The target is an acyl carrier protein from Streptomycetaceae.

Target sequence: MTEQQLTAYLVEFIADILDLPPGEVGTDVPLEYLGVDSATALVLVTCLSEYLRREVRPVEVFDHPSVQELAEHLAGPVSEGAGAA

Starting nanobody (VHH) binder, numbered sequentially along the chain: EVQLQASGGGFVQPGGSLRLSCAASGSTKGFLAMGWFRQAPGKEREFVSAISLLTGRTSYYADSVKGRFTISRDNSKNTVYLQMNSLRAEDTATYYCAPASFVTGEPVYDYWGQGTQVTVSS

In silico complex, binder last:
Amino acid sequence: MTEQQLTAYLVEFIADILDLPPGEVGTDVPLEYLGVDSATALVLVTCLSEYLRREVRPVEVFDHPSVQELAEHLAGPVSEGAGAA
Amino acid sequence: EVQLQASGGGFVQPGGSLRLSCAASGSTKGFLAMGWFRQAPGKEREFVSAISLLTGRTSYYADSVKGRFTISRDNSKNTVYLQMNSLRAEDTATYYCAPASFVTGEPVYDYWGQGTQVTVSS
């Protein structure tokens, strides 16, 4: 997954669950300013885990608390599926 | 792995109606939206509509179909529908369903299953 794909995914999630226009989802502000609370963050990590087919933990969202930071983190050096050969 | 089957196409006169169905087998978990796309011969595939899989209430439409087409879903059947009213000749195309982004209007996968043919002709 590219950082750009993950940014779009995160914007889409936030826009849908918080009933916001996608253009109003700022990518460089803390998720809590957008209205993402702890319960919503837990839903997000569940969706991301299924989408990426790997465990995403709540601490990853809290340590990277904007769309931009979280997308950059999730697109990072974590190998997806390669070790299963 | 999700497999999608589009159905419900046919021949109809201008002004007529059709209802398309998209049945998913396998898991749609992790996908945020299901979309309808269409392709006429010699044209690029284009986005038609999408509906949120997370909430089921957020829906999007291409400008060319707004007011005429309605997307909906039935969670108990794992099925998405496209109600097409006031059909026009330019709606003639093969229609496909796929997991999609309503933010970008792009499919999540570059693979397309069989579509269903919609032909609008007098």

All structures and binding outcomes described here are predicted, not measured.

Step 1 makes two replacements in the binder, G30S in CDR1 and T55A in CDR2. Modelling says they greatly weaken the interface relative to the starting design. Originally, the G30 backbone hydrogen-bonds to target Y9, while T55 hydrogen-bonds to target D16 and rests against D16 and I17. The variant cannot be placed reliably on the target. Alanine lacks the threonine hydroxyl, and serine may restrict the backbone, but the two effects cannot be separated.

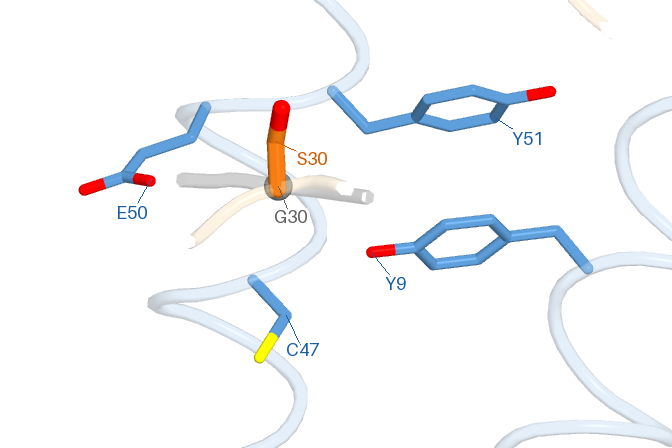
Binder G30S near target Y9, C47, E50 and Y51, with the old side chain in gray, the new one in orange and target residues in blue. The close-ups each come from a single predicted structure, whose polar contacts are dashed; the text follows the consensus of the predictions, so the two can differ.

In step 2, the CDR3 mutant F102L should bind less avidly than the best design so far, still the starting sequence. Leucine keeps the backbone hydrogen bond to target E12 but loses the packing that phenylalanine makes there. A new contact between binder L54 and target C47 apparently does not compensate.

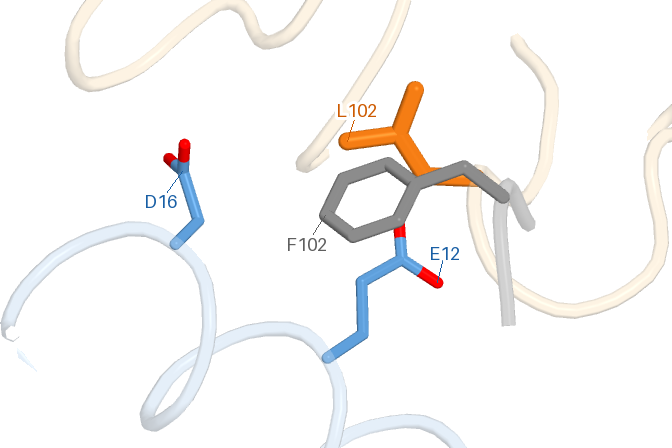
Binder F102L with target E12 and D16.

With S52K and L54I in CDR2, the step 3 binder is predicted to bind far less tightly. Beforehand, S52 hydrogen-bonds to target D16 and L54 lies against the hydrophobic target residues F13 and I17. Afterwards, no dependable binding arrangement emerges. Lysine complements aspartate in charge but may be too long for this site, and the different branching of isoleucine could also contribute.

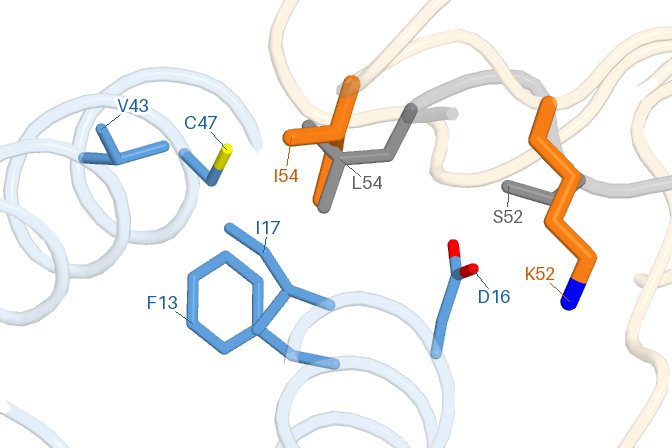
Binder S52K and L54I with target F13, D16, I17, V43 and C47.

When step 4 introduces A33S into CDR1, predicted binding improves. Alanine only grazes target E12, whereas serine hydrogen-bonds to it. The hydroxyl plausibly gives this carboxylate another partner while adding little bulk. A33S is carried forward.

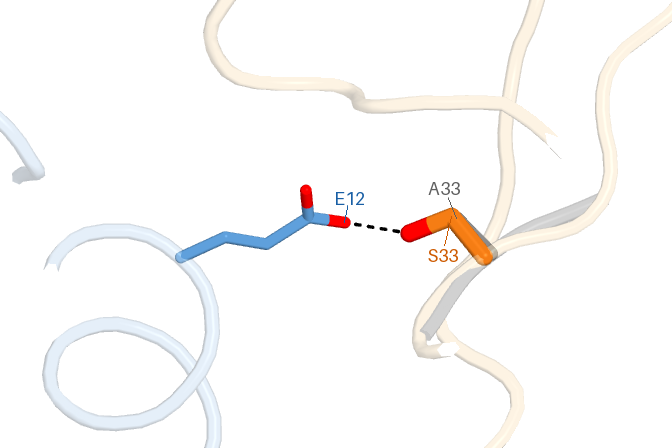
Binder A33S beside target E12.

In step 5, the CDR2 variant T58R is modelled as a worse binder than the best design so far. Threonine hydrogen-bonds to target D16. Arginine instead lies against D16, forms a salt bridge with target D19 and hydrogen-bonds to the backbone of target L20. Binder S52 and L54 also gain contacts with target D16, as does binder F102 with target A15. Losing the threonine hydrogen bond may be costly, but the contacts do not clearly explain the decline.

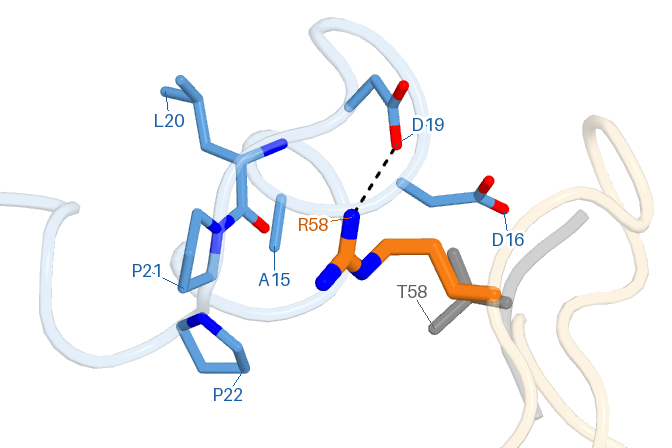
Binder T58R with target A15, D16, D19 and L20.

In step 6, the computed affinity of the S52L variant is far lower than that of the best design so far. Leucine cannot make the serine side chain's hydrogen bond to target D16, and no convincing complex forms. Together with step 3, this single replacement suggests that this CDR2 position needs a small polar side chain.

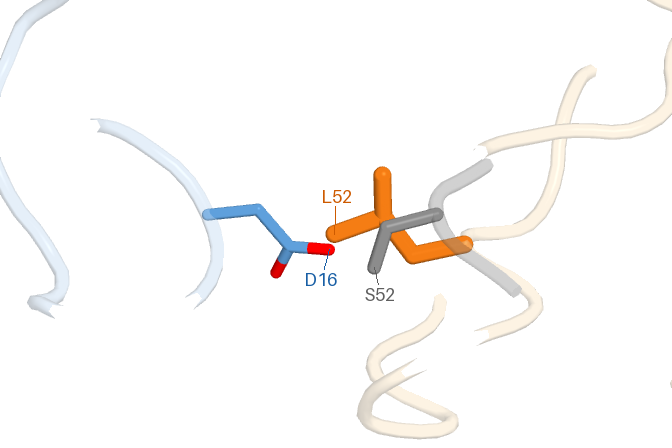
Binder S52L beside target D16.

Step 7 combines L32D in CDR1 with T104N in CDR3, and modelling indicates a much weaker interface. L32 sits against target Y9, E12 and F13, while T104 only brushes target A8. The variant's position on the target is uncertain. L32D is the likelier cause, since it removes a hydrophobic partner for the aromatic rings and puts negative charge near a glutamate, although it is not tested alone.

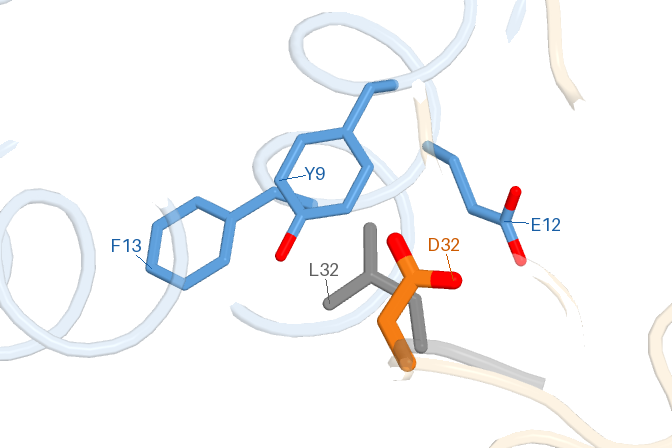
Binder L32D, overlaid on the earlier design's pose, with target Y9, E12 and F13.

In step 8, the CDR3 mutant carrying F102V, E106R and V108E should bind more avidly than the best design so far. V102 retains the backbone hydrogen bond and packing with target E12, but not the contact phenylalanine has with target D16 in this background. E108 still rests against target Y51 and adds a hydrogen bond, as suits a carboxylate beside a phenol. Neither residue at binder position 106 touches the target consistently, though arginine may suit this acidic protein's overall charge. Binder S101 loses its hydrogen bond to target E12, and binder V103 its contact with target P22. No replacement can be credited alone, and all three are carried forward.

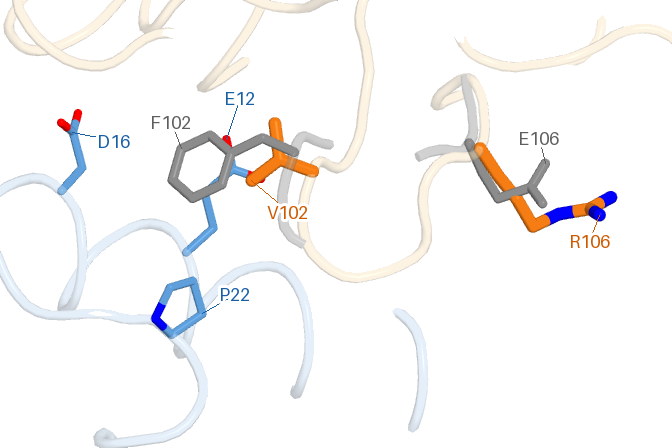
Binder F102V and E106R with target E12, D16 and P22.

With K29L and G30F in CDR1 and V103L in CDR3, the step 9 binder is expected to bind much less tightly. L29 extends the lysine's contact with target E50 to T46 and C47. F30 lies against target E50 and Y51 and keeps the backbone hydrogen bond to Y9, but loses the one to E50. L103 stays on target E12 while exchanging A8 and V11 for P22. Elsewhere, binder S27 and S101 gain hydrogen bonds, but binder L54 and E108 lose their packing with target I17 and Y51, respectively. The added bulk may displace the loops from a better fit.

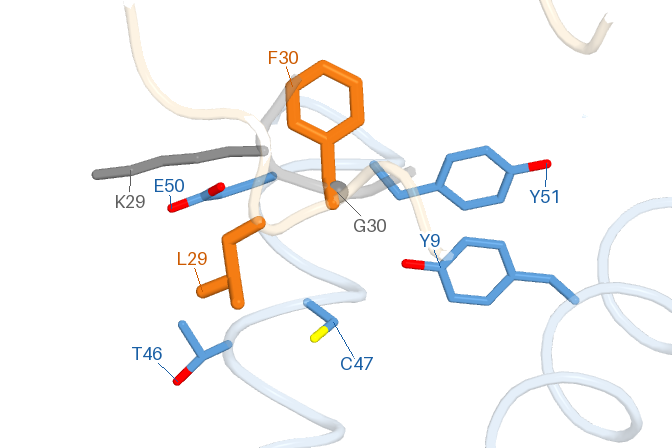
Binder K29L and G30F with target Y9, T46, C47, E50 and Y51.

When step 10 introduces S33G into the best design so far, predicted binding weakens. Glycine gives up the hydrogen bond to target E12 and hardly reaches that residue. Binder S101 regains its own bond to E12, and binder V103 shifts from target A8 to P22. As in step 4, the hydroxyl at position 33 appears useful.

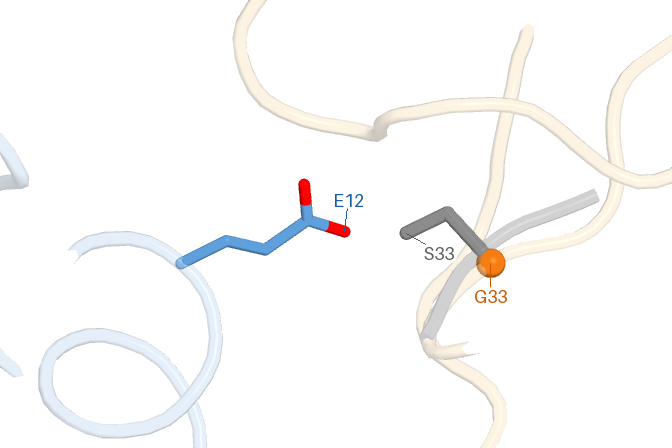
Binder S33G beside target E12.

In step 11, the variant with F31Y in CDR1 and T58R in CDR2 is predicted to be a better binder than the best design so far. Y31 rests against target Y51, as phenylalanine does. R58 again trades the hydrogen bond to target D16 for a salt bridge with D19 and a hydrogen bond to the L20 backbone, and now lies along all three residues. Because T58R alone is unfavorable in step 5, the difference may reflect F31Y, the intervening CDR3 replacements, or both. F31Y and T58R are carried forward.

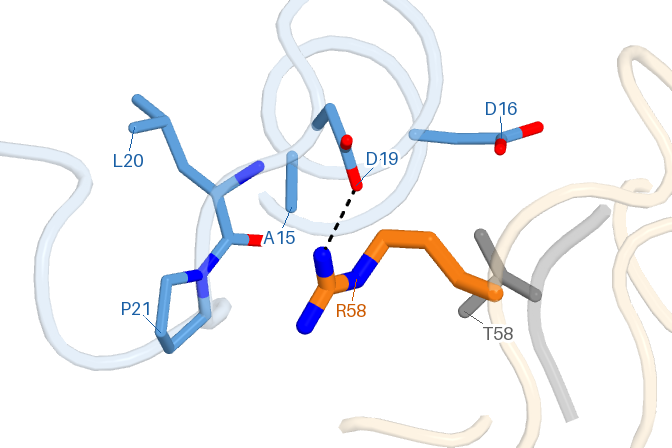
Binder T58R with target D16, D19, L20 and P21.

In step 12, the computed affinity of the R58I variant is lower than that of the best design so far. Isoleucine contacts target A15 and D16 but cannot reproduce the salt bridge to D19 or the hydrogen bond to the L20 backbone. Binder framework residue Y60 also loses contact with target P22. This target loop seems to prefer a long, positive side chain to a shorter hydrophobic one.

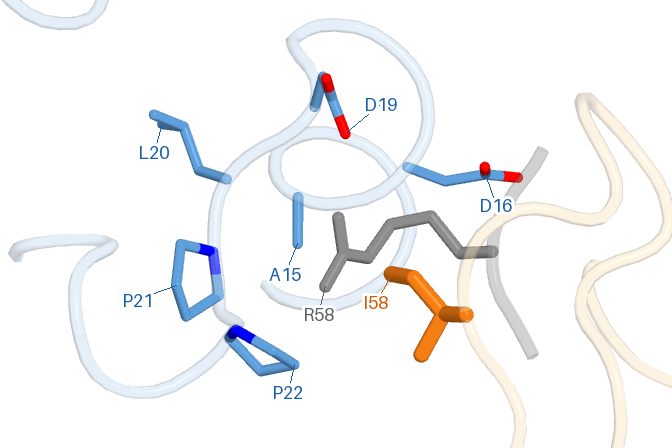
Binder R58I with target A15, D16, D19, L20 and P22.

Step 13 makes L32Y, S33T and S52D together, and modelling says they severely weaken the interface. The original residues supply packing against target Y9, E12 and F13 and hydrogen bonds to E12 and D16. The variant yields no trustworthy bound structure. Binder D52 may repel target D16, and tyrosine and threonine may crowd the CDR1 contacts, but their shares are unresolved.

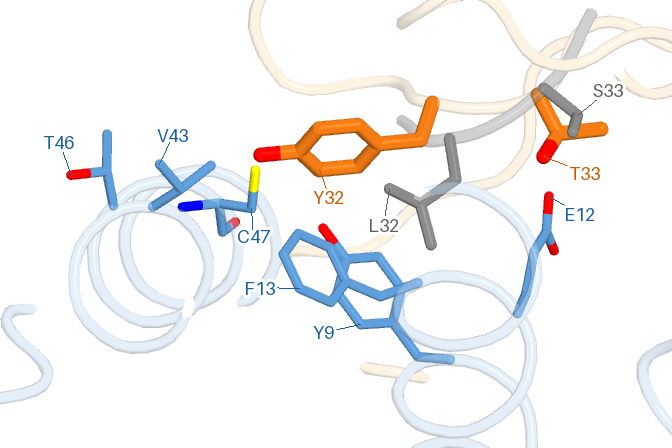
Binder L32Y and S33T with target Y9, E12, F13, V43, T46 and C47.

In step 14, the V102L mutant should bind far less avidly than the best design so far. Both residues sit against target E12 and hydrogen-bond to it through the backbone. Binder R58 gains a hydrogen bond to the backbone of target A15, while binder Y60 leaves target P22. The longer leucine may nudge its neighbors, but these small contact changes do not account for so large a decline.

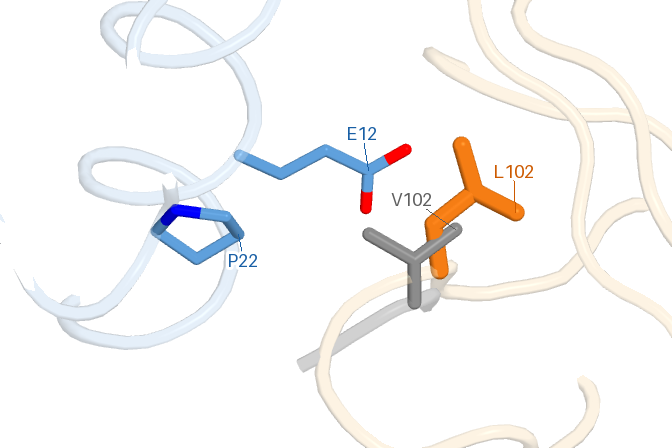
Binder V102L with target E12 and P22.

With S101T and E108L in CDR3, the step 15 binder is predicted to bind much less tightly. Position 101 remains marginal to the interface. L108 touches target Y9 and Y51 but loses the hydrogen bond to Y51. Binder Y109 and R58 gain contacts, whereas binder Y31 and Y60 lose theirs with target Y51 and P22, respectively. The result is consistent with a useful polar contact at position 108, though S101T may share responsibility.

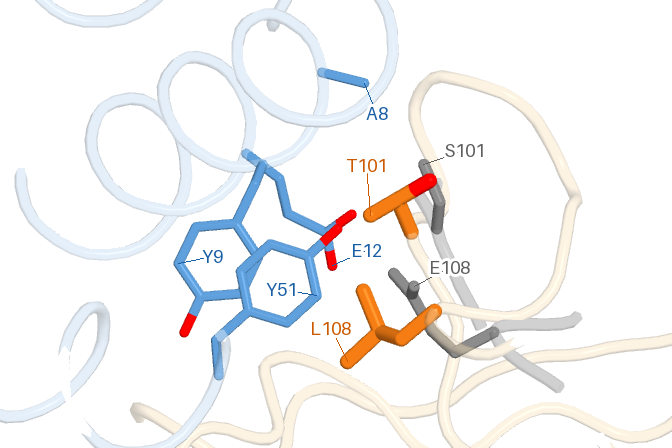
Binder S101T and E108L with target A8, Y9, E12 and Y51.

When step 16 introduces S33G and V102L together, predicted binding is greatly weakened. Both positions lose their hydrogen bonds to target E12, although L102 still touches it. Binder L54, Y60 and V103 lose contact with target I17, P22 and V11, respectively. A new salt bridge from binder R57 to target D19 and contacts from binder R58 to target A15 seem insufficient to offset this. Each replacement is also unfavorable alone.

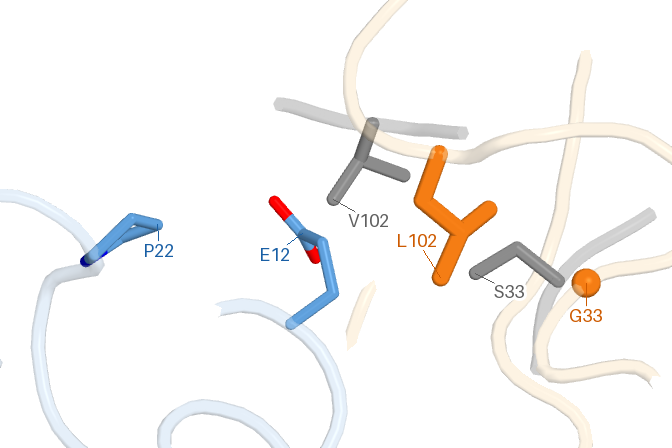
Binder S33G and V102L with target E12 and P22.

The best design overall comes from step 11 and carries F31Y, A33S, T58R, F102V, E106R and V108E. It is predicted to bind far better than the starting design, with a confidently modelled interface.

Final sequence: EVQLQASGGGFVQPGGSLRLSCAASGSTKGYLSMGWFRQAPGKEREFVSAISLLTGRRSYYADSVKGRFTISRDNSKNTVYLQMNSLRAEDTATYYCAPASVVTGRPEYDYWGQGTQVTVSS

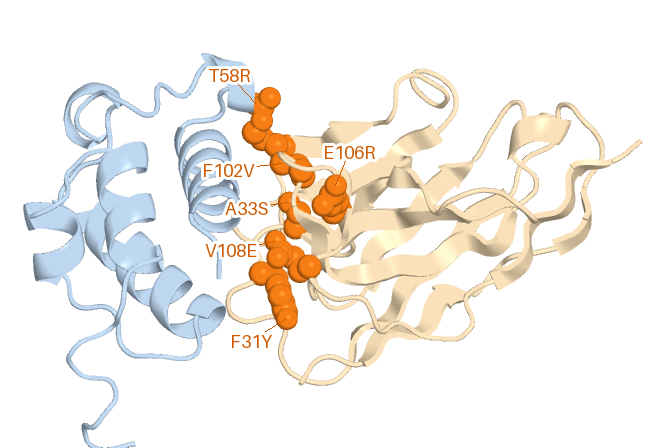
The whole final complex, with the target in pale blue, the binder in pale orange and side chains that differ from the start as orange spheres.

The predictions favor a binder that offers hydrogen bonds to the acidic helix residues E12 and D16 of the target while covering the hydrophobic surface beside them. Target E12 is served by binder S33, which outperforms alanine and glycine, and by the backbone at binder position 102, where valine is preferred to leucine. Target D16 is served by the small hydroxyl-bearing binder residues S52 and T55. Aliphatic side chains supply the surrounding packing: binder L32 against target Y9 and F13, L54 against target F13 and I17, and V103 against target A8 and V11.

Around this core, the favored design keeps binder G30 next to target Y9 and meets target Y51 with an aromatic residue at position 31 and glutamate at 108. Binder R58 engages the target's D19 and L20 loop, though its benefit appears to depend on the rest of the sequence, and binder Y60 rests on target P22.

The predictions disfavor bulky residues at binder position 52, leucine at 102, glycine at 33 and isoleucine at 58. Combined replacements also argue, less directly, against charge at 52, aspartate or tyrosine at 32, larger residues at 30, and loss of the polar groups at 55 and 108. Extra contacts alone are a poor guide, since several variants gain them and are still predicted to bind less well.